Side-chain edits in an antibody Fv against a bacterial KaiB family protein

The binder, an antibody Fv, covered a surface of a bacterial circadian clock KaiB family protein made up of β-strands, neighboring helices and their connecting loops. All structures, and all gains, losses and neutral effects reported here, were computational estimates rather than measurements.

Target sequence: MDTEQGQYVLRLYISGMTSNSRKAIENTKKICDEFLEGHYELEIIDIHQQPIFAKEGQIVAAPTLVKELPPPLRKFIGDMSKTERILAGLDLRKKN

Starting design: VH: EVQLVESGGVLVKPGGSLKLSCAASGFTFGSRAMSWVRQTPEKRLEWVATIPRLNGTPYYTDDVKGRFTVSRDNARNNLFLQMSHLRSEDTGIYYCSRFRFTSGLEFWGRGTTLTVSS VL: DIQMTQSPTSLSVSVGETVTITCRISENILSYVAWYQQKEGKSPQLLVYAESKLADGVPSRFSGSGSGTQYSLKINSLQSEDFGNYYCQHYLFSTLTFGGGTKVEIK

The two are predicted to dock like this:
């Protein structure tokens, strides 16, 4: 039973399965698995297939990673390759 | 302990309507995506629908778009599948399941059997 | 649409044999693949997720592997309780697709 409180809630918006989208998915997975394993929810949303989600998420670029929980809300644009910037924005500590 | 109990499956004539329910317990229901999966008489598994956490916009397999609506009552820990214009191909065991990006369909209910036959 | 082709459709094997089930996927889904076991009269249960991670309580004789468009489930030294149906599934998006299933039965 997963009873962990304080889980991270993340959404990754992509527009089609492009090279940038693939990188963003892979990089986000690495960060979450390494630093948040067992403590996150991540939804991957393809706004090319479902455009209504772009409006709902206030997304002006893709890929965009959104941390909804814990507060405050944070957004990161691009392929998520700048790991240290992502970790800092998620209030996470890089392992040595 | 996570428990998922589906109900509402019965015999229905083609063209009919039916609402399935899934009662959830043992986890924070509103914080999790939930899916409906059906198993055909030939034992194939077919994804039907997923509803994101809280009240996010649902996803449907093409075969059911316009006919099925998934919804959730987060206050009462219930997941629903409203079905209309039922066809014989909709016959099967309907499971609800908790969906996670990290692990897929982690927990499955017991299933409820829908038969669509004249 | 993502197509998933699971093979073989069925296997007749003896206890102690090693079984490999393969799932080919029409697109690269970045190792977001799960495997499920369904015993007769029961609901499916998660065995493997994220291509190779074992779900809680799953014996180590089960293993998943693969990348890109091809993934496998291996059962080393199959036990009598391992007979049943096995399904691969992708879950990269909130839209899910299953393989056709593999029946593993006693020889």
């Amino acid at each position: 039973m997963d009873t962990e409180q304080g889980q991270y809630v993340l959404r990754l918006y992509i527009s089609g399965m492009t090279s940038n989208s693939r990188k963003a998915i892979e990089n986000t997975k690495k960060i979450c698995d390494e630093f948040l394993e067992g403590h996150y929810e991540l939804e991957i949303i393809d706004i090319h297939q479902q455009p209504i989600f772009a409006k709902e998420g206030q997304i002006v670029a893709a890929p965009t990673l959104v941390k909804e929980l814990p507060p405050p809300l944070r957004k990161f644009i691009g392929d998520m390759s700048k790991t240290e910037r992502i970790l800092a924005g998620l209030d996470l500590r890089k392992k040595n | 302990e996570v428990q998922l109990v589906e109900s509402g499956g019965v015999l229905v004539k083609p063209g009919g309507s039916l609402k399935l329910s899934c009662a959830a317990s043992g986890f924070t229901f509103g914080s999790r995506a939930m899916s409906w999966v059906r198993q055909t008489p030939e034992k194939r598994l077919e994804w039907v629908a997923t509803i994101p956490r809280l009240n996010g916009t649902p996803y449907y397999t093409d075969d059911v778009k316009g006919r099925f609506t998934v919804s959730r009552d987060n206050a009462r820990n219930n997941l629903f599948l409203q079905m209309s214009h039922l066809r014989s191909e909709d016959t099967g065991i309907y499971y609800c399941s908790r969906f996670r990006f990290t692990s897929g369909l982690e927990f499955w209910g017991r299933g409820t059997t829908l038969t669509v036959s004249s | 649409d993502i197509q998933m082709t699971q093979s073989p459709t069925s296997l007749s094997v003896s206890v102690g044999e090693t079984v490999t089930i393969t799932c080919r996927i029409s697109e690269n889904i970045l190792s977001y693949v799960a495997w499920y076991q369904q015993k007769e009269g029961k609901s499916p249960q998660l065995l493997v997720y994220a291509e190779s991670k074992l779900a809680d309580g799953v014996p180590s004789r089960f293993s998943g592997s693969g990348s890109g468009t091809q993934y496998s489930l291996k059962i080393n030294s199959l036990q009598s309780e391992d007979f049943g149906n096995y399904y691969c599934q992708h879950y990269l998006f909130s839209t899910l697709t299953f393989g056709g299933g593999t029946k593993v039965e006693i020889k």

Numbering is sequential along each chain and follows no antibody scheme. Binder residues are marked VH or VL, and unmarked residues belong to the target. Each mutant was built on and compared with the working design, the best one so far.

The first mutant combined VH Y59T, VL F93N and VL S94R. VH Tyr59 had hydrogen-bonded to Glu43 and rested against Gln50 and Phe53. VL Phe93 had covered Ile14, Met17 and Ile44, while VL Ser94 had grazed Glu43 and Ile44. The combination appeared unfavorable to predicted binding. VL Arg94 paired with Glu43 but lay near the like-charged Arg11, and the two smaller replacements hardly reached the target. The new salt bridge probably could not make up for two lost rings.

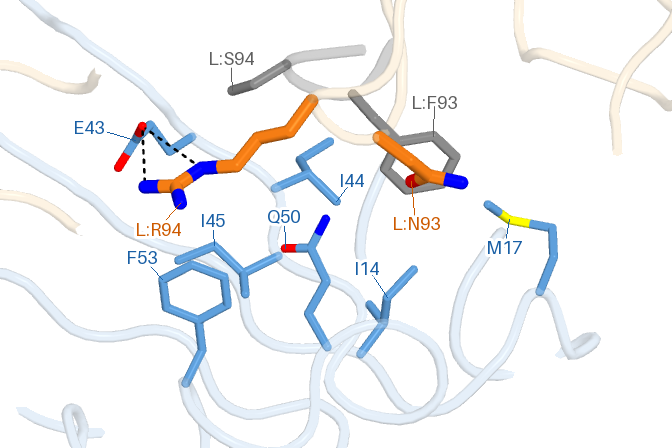
VL F93N and VL S94R near Ile14, Met17, Glu43 and Ile44, with old side chains gray, new ones orange and target residues blue. The close-ups each come from a single predicted structure, whose polar contacts are dashed; the text follows the consensus of the predictions, so the two can differ.

VL L30A, S31Y and L92F came next. VL Leu30 had lain against Met17, Arg22, Ile25 and Glu26, VL Leu92 had touched Ile25, and VL Ser31 had made no lasting contact. Set against the working design, this mutant had inferior predicted binding. Both new rings reached Ile25, but VL Ala30 lost hold of the target, which suggested that the helix needed bulk at that position.

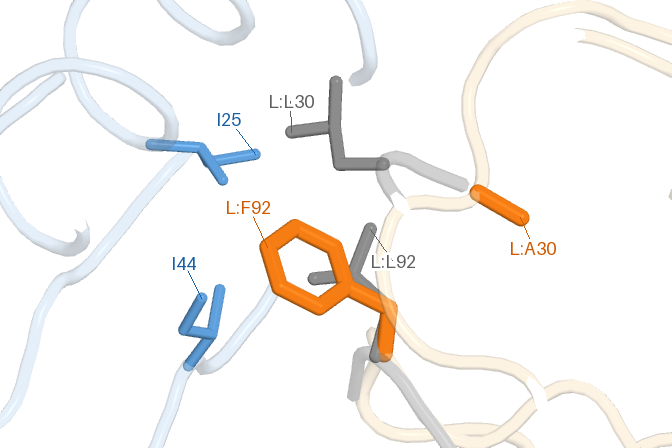
VL L30A and VL L92F near Ile25 and Ile44, with the old binder laid onto the new pose.

VH R53Y was joined with VL L30I and VL K53E. VH Arg53 had leaned on Val9, VL Leu30 on the helix around Ile25, and VL Lys53 had just reached Glu37. As a result, much predicted affinity was lost. The complex could not be modelled reliably, so no contacts were available to explain the loss.

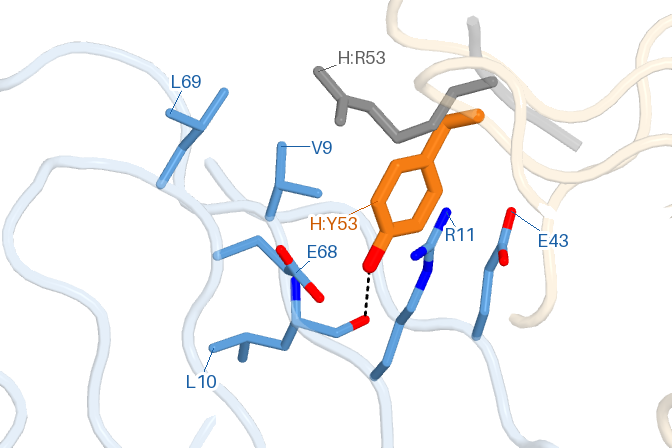
VH R53Y with Val9, Arg11, Glu43, Glu68 and Leu69.

VH Y59H and VL Y32I replaced two tyrosines, the first bonded to Glu43 and the second spanning Ile25 and Lys29. The computed effect was unfavorable for binding. VH His59 kept the Glu43 bond and the Phe53 contact and added a bond to Gln50, whereas VL Ile32 retained only Lys29. Reduced cover of Ile25 may have mattered, although the edits were not separated.

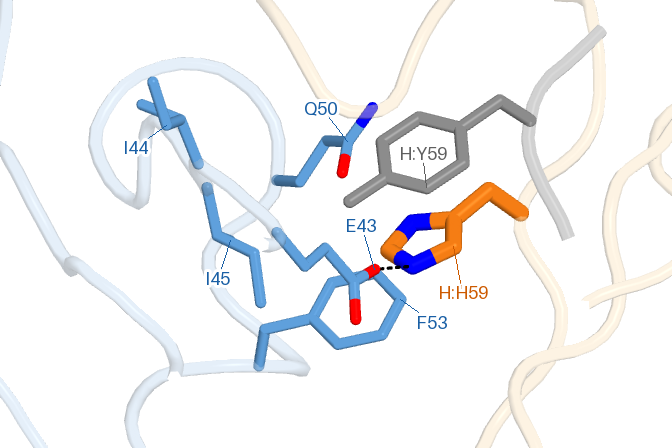
VH Y59H beside Glu43, Gln50 and Phe53.

VL L30F alone changed the leucine that lay against Met17, Arg22, Ile25 and Glu26. This edit seemed favorable to predicted binding, and the mutant became the working design. The ring met the same four residues, presumably covering their hydrocarbon portions more fully. Elsewhere, VH Phe101 and VH Thr102 gained hydrogen bonds to Glu41, while VH Arg32 lost its salt bridge there.

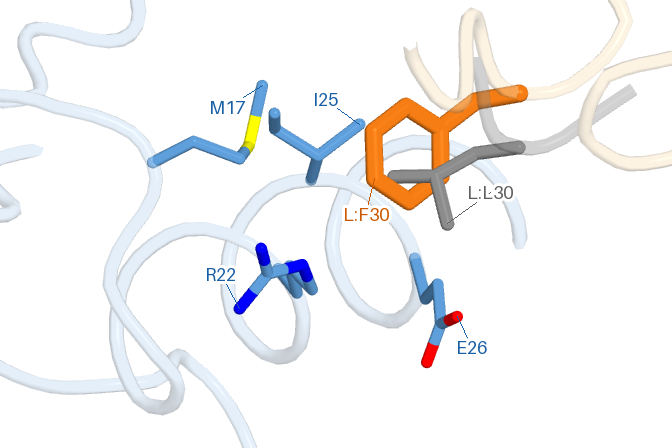
VL L30F against Met17, Arg22, Ile25 and Glu26.

VH P52R replaced a proline that had no persistent contact with the target. Predicted binding was indistinguishable from that of the working design, and the edit was set aside. The arginine formed a salt bridge with Glu43 and touched Phe53, but it sat near Arg11, and VH Tyr59 lost its own bond to Glu43. These effects may have cancelled.

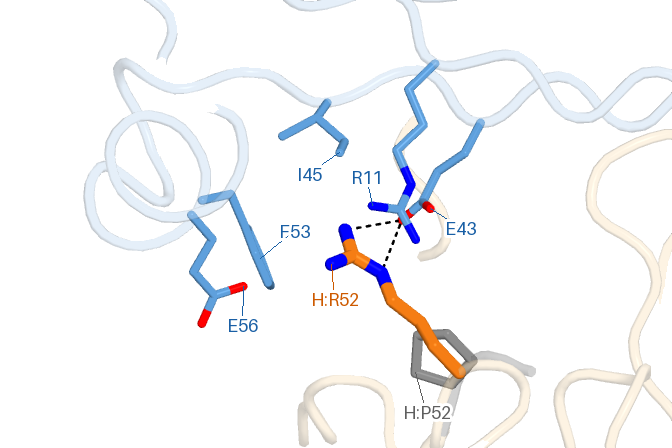
VH P52R among Arg11, Glu43, Phe53 and Glu56.

VH R53F was paired with VL F93L. VH Arg53 had only brushed Val9 and Leu69, while VL Phe93 had covered Ile14, Met17, Ile44 and Asp46. With both edits, predicted affinity fell sharply. The pose shifted, with VH Phe53 settling against Val9, Arg11, Glu41 and Glu43, and VL Leu93 keeping Ile14 and Met17. VH Tyr59 lost Glu43 and Phe53, so the new packing may have come at the cost of an existing anchor.

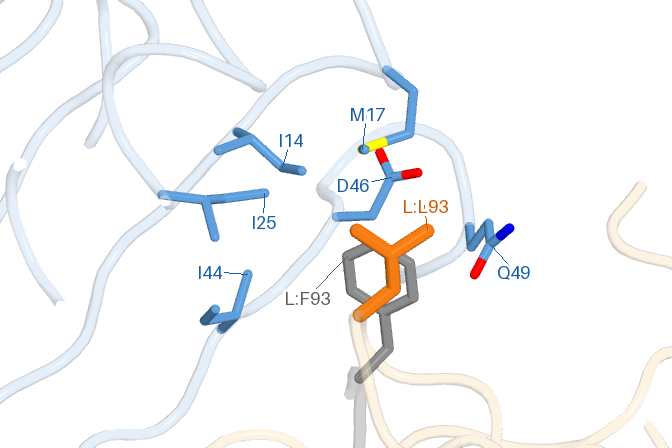
VL F93L near Ile14, Met17, Ile44 and Asp46.

VL L92Y and F93S altered a leucine that skimmed Ile44 and the adjacent ring over Ile14, Met17, Ile44 and Asp46. The modelled effect on binding was strongly unfavorable. No dependable pose emerged. Serine would be a poor partner for that largely nonpolar patch, but this explanation remained conjecture.

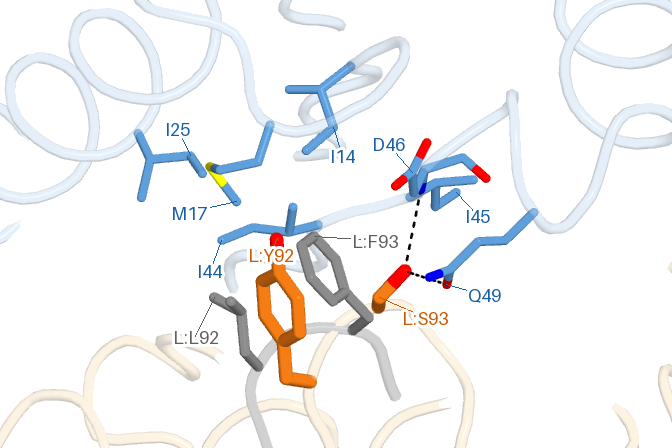
VL F93S and VL L92Y with Ile14, Met17, Ile25 and Ile44.

Another mutant carried VH T57N, VH R100T and VL S31N. VH Thr57 had touched Phe53 and hydrogen-bonded to Glu56, VH Arg100 had formed a salt bridge with Glu41, and VL Ser31 had grazed Lys29. Together the edits appeared detrimental to predicted binding. All three replacements made only marginal contact. Loss of the charge pair with Glu41 was a plausible cause, though it was not isolated.

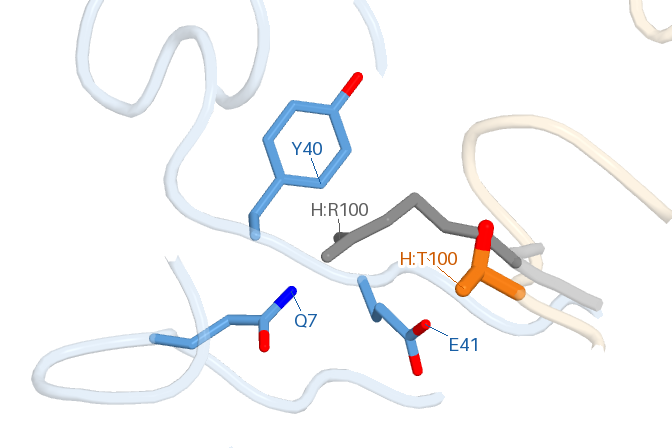
VH R100T near Gln7, Tyr40 and Glu41.

VH Y59K and VL S94I replaced the tyrosine that contacted Glu43, Gln50 and Phe53 and the serine at the edge of Glu43 and Ile44. Computed binding was far inferior to that of the working design. Despite its charge, VH Lys59 did not pair with Glu43 and touched only Gln50, while VL Ile94 added little. A flexible chain apparently could not stand in for the ring.

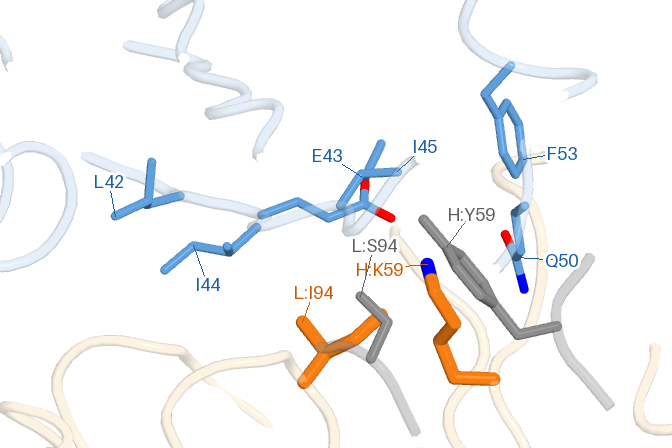
VH Y59K and VL S94I near Glu43, Ile44, Gln50 and Phe53.

VH Y59Q changed the same tyrosine, this time with VL S31Q at the serine bordering Lys29. Predicted affinity was lost as a result. In a shifted pose, VH Gln59 bonded to Gln50 but left Glu43 and Phe53, and VL Gln31 found no stable partner. Hydrogen-bonding capacity alone seemed insufficient at VH position 59.

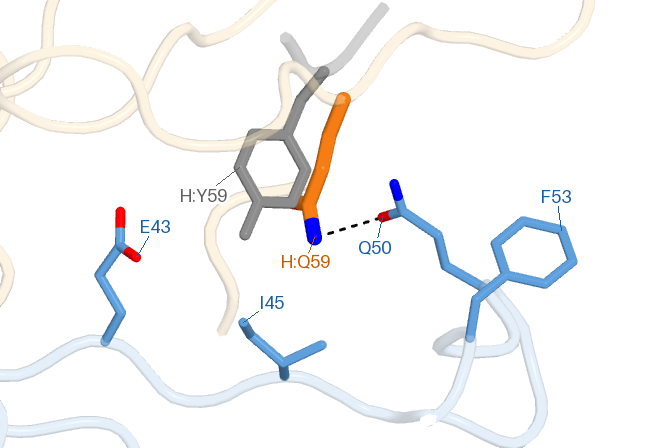
VH Y59Q with Glu43, Ile45, Gln50 and Phe53.

VL F93L was then tested by itself, replacing the ring over Ile14, Met17, Ile44 and Asp46. Its predicted effect was unfavorable for binding. The leucine only skimmed the patch, and the hydrogen bonds from VH Tyr59 to Glu43 and from the VH Phe101 backbone to Glu41 disappeared. In this background, the larger ring probably helped seat the whole Fv.

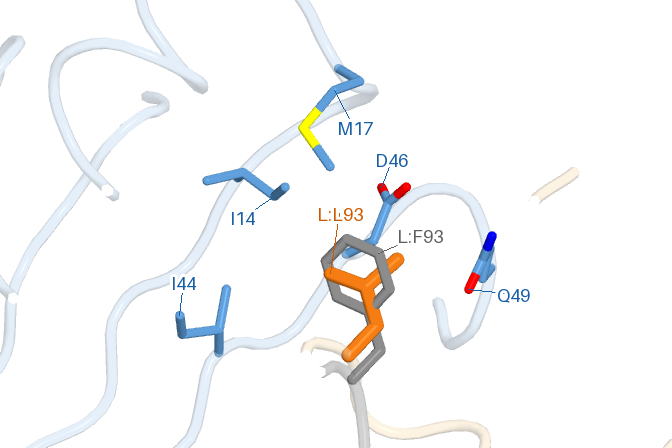
VL F93L beside Ile14, Met17, Ile44, Asp46 and Gln49.

VH S31K, T57Y and Y59Q replaced residues that had hydrogen-bonded to Glu4, Glu56 and Glu43, respectively. The set seemed unfavorable to modelled binding. VH Tyr57 made a backbone hydrogen bond to Gln50, but the other two scarcely met the target. Giving up three bonds to acidic side chains, along with the packing on Phe53, probably outweighed that gain.

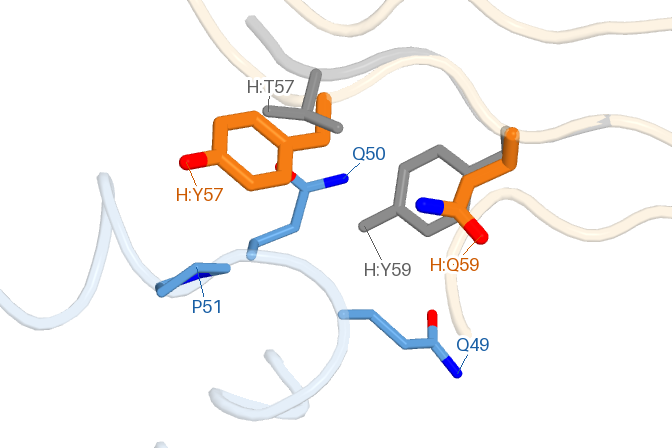
VH Y59Q and VH T57Y near Gln49, Gln50 and Pro51, with the old binder laid onto the new pose.

VH P52R and VH T57N were revisited together with VL S94A. The proline had lacked a steady partner, the threonine had engaged Phe53 and Glu56, and the serine had grazed Glu43 and Ile44. Predicted binding was superior, and this mutant became the working design. VH Arg52, still close to Arg11, now bridged both Glu43 and Glu56. It shared Phe53 with VH Asn57, and VL Ala94 made no steady contact. Since VH P52R alone had been neutral, the accompanying edits may have let the arginine use the acidic pair more fully.

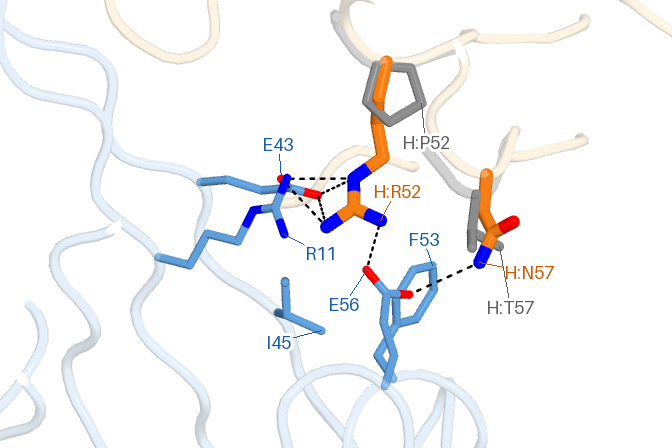
VH P52R and VH T57N among Arg11, Glu43, Phe53 and Glu56.

VH R53F and VL F93L were applied to this new background, in which VH Arg53 just reached Leu69 and VL Phe93 covered Ile14, Ile44 and Asp46. Predicted affinity was gained, and both edits entered the working design. VH Phe53 only brushed Val9, and VL Leu93 held Ile44. Meanwhile, VH Arg52 exchanged Glu56 for Glu68 and lay against Arg11, and VH Leu54 reached Val9. The benefit probably came through these neighbors, which could explain why the same pair had fared so differently before VH Arg52 was present.

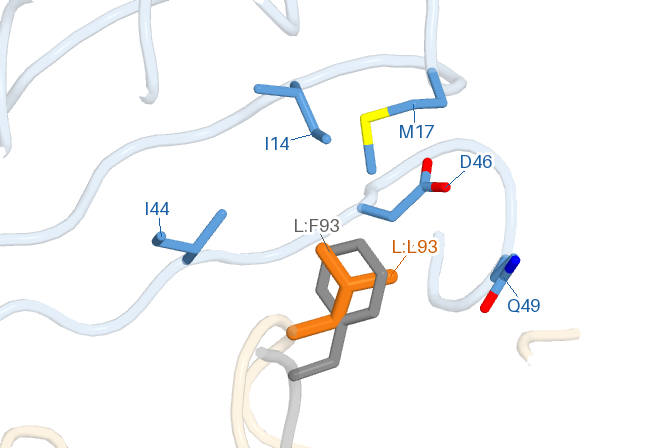
VL F93L with Ile14, Met17, Ile44 and Asp46.

VH T102R replaced a threonine that rested on Tyr40. The computed effect was neutral for binding, and the edit was not retained. The arginine hydrogen-bonded to the backbone of Gly38 and Tyr40 and formed a salt bridge with Glu41. The added contacts did not explain the lack of improvement.

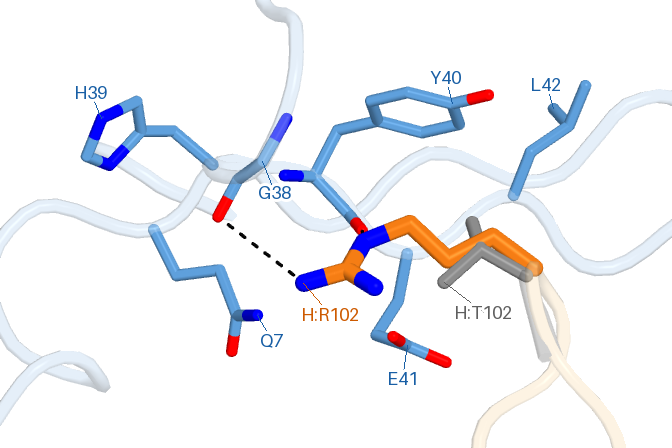
VH T102R near Gly38, Tyr40 and Glu41.

The best design overall carried VH P52R, R53F and T57N with VL L30F, F93L and S94A. Its predicted binding was far better than that of the starting design, and its interface was modelled with confidence.

Final design: VH: EVQLVESGGVLVKPGGSLKLSCAASGFTFGSRAMSWVRQTPEKRLEWVATIRFLNGNPYYTDDVKGRFTVSRDNARNNLFLQMSHLRSEDTGIYYCSRFRFTSGLEFWGRGTTLTVSS VL: DIQMTQSPTSLSVSVGETVTITCRISENIFSYVAWYQQKEGKSPQLLVYAESKLADGVPSRFSGSGSGTQYSLKINSLQSEDFGNYYCQHYLLATLTFGGGTKVEIK

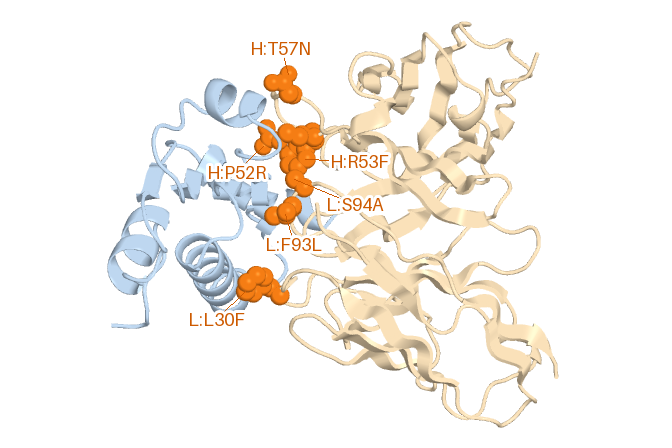
The whole final complex, with the target pale blue, the binder pale orange and side chains that differ from the start shown as orange spheres.

Overall, the predictions favored a binder that gripped the strand from Tyr40 to Ile45 and covered the helices beside it. On the acidic side, they favored arginine at VH 100 for Glu41 and, given suitable neighbors, at VH 52 for Glu43 and Glu68. They also favored tyrosine at VH 59, which in the final model bonded to Arg11 and Glu43 while covering Ile45 and Phe53. Every mutant that replaced it fared worse, although none changed it alone. VH Asn57 supplied hydrogen bonds to Glu56, and VH Phe101 lay along the strand.

On the VL side, the predictions favored an aromatic ring at position 30 against Arg22, Ile25 and Glu26, the clearest single gain. Ile44 was best served by VL Tyr32, a hydrophobic residue at VL 93 and a small one at VL 94, where alanine made a backbone-to-backbone hydrogen bond. The predictions argued against small polar residues at VL 93, against adding salt bridges at the expense of existing packing, and against assuming that an edit would behave alike in different backgrounds.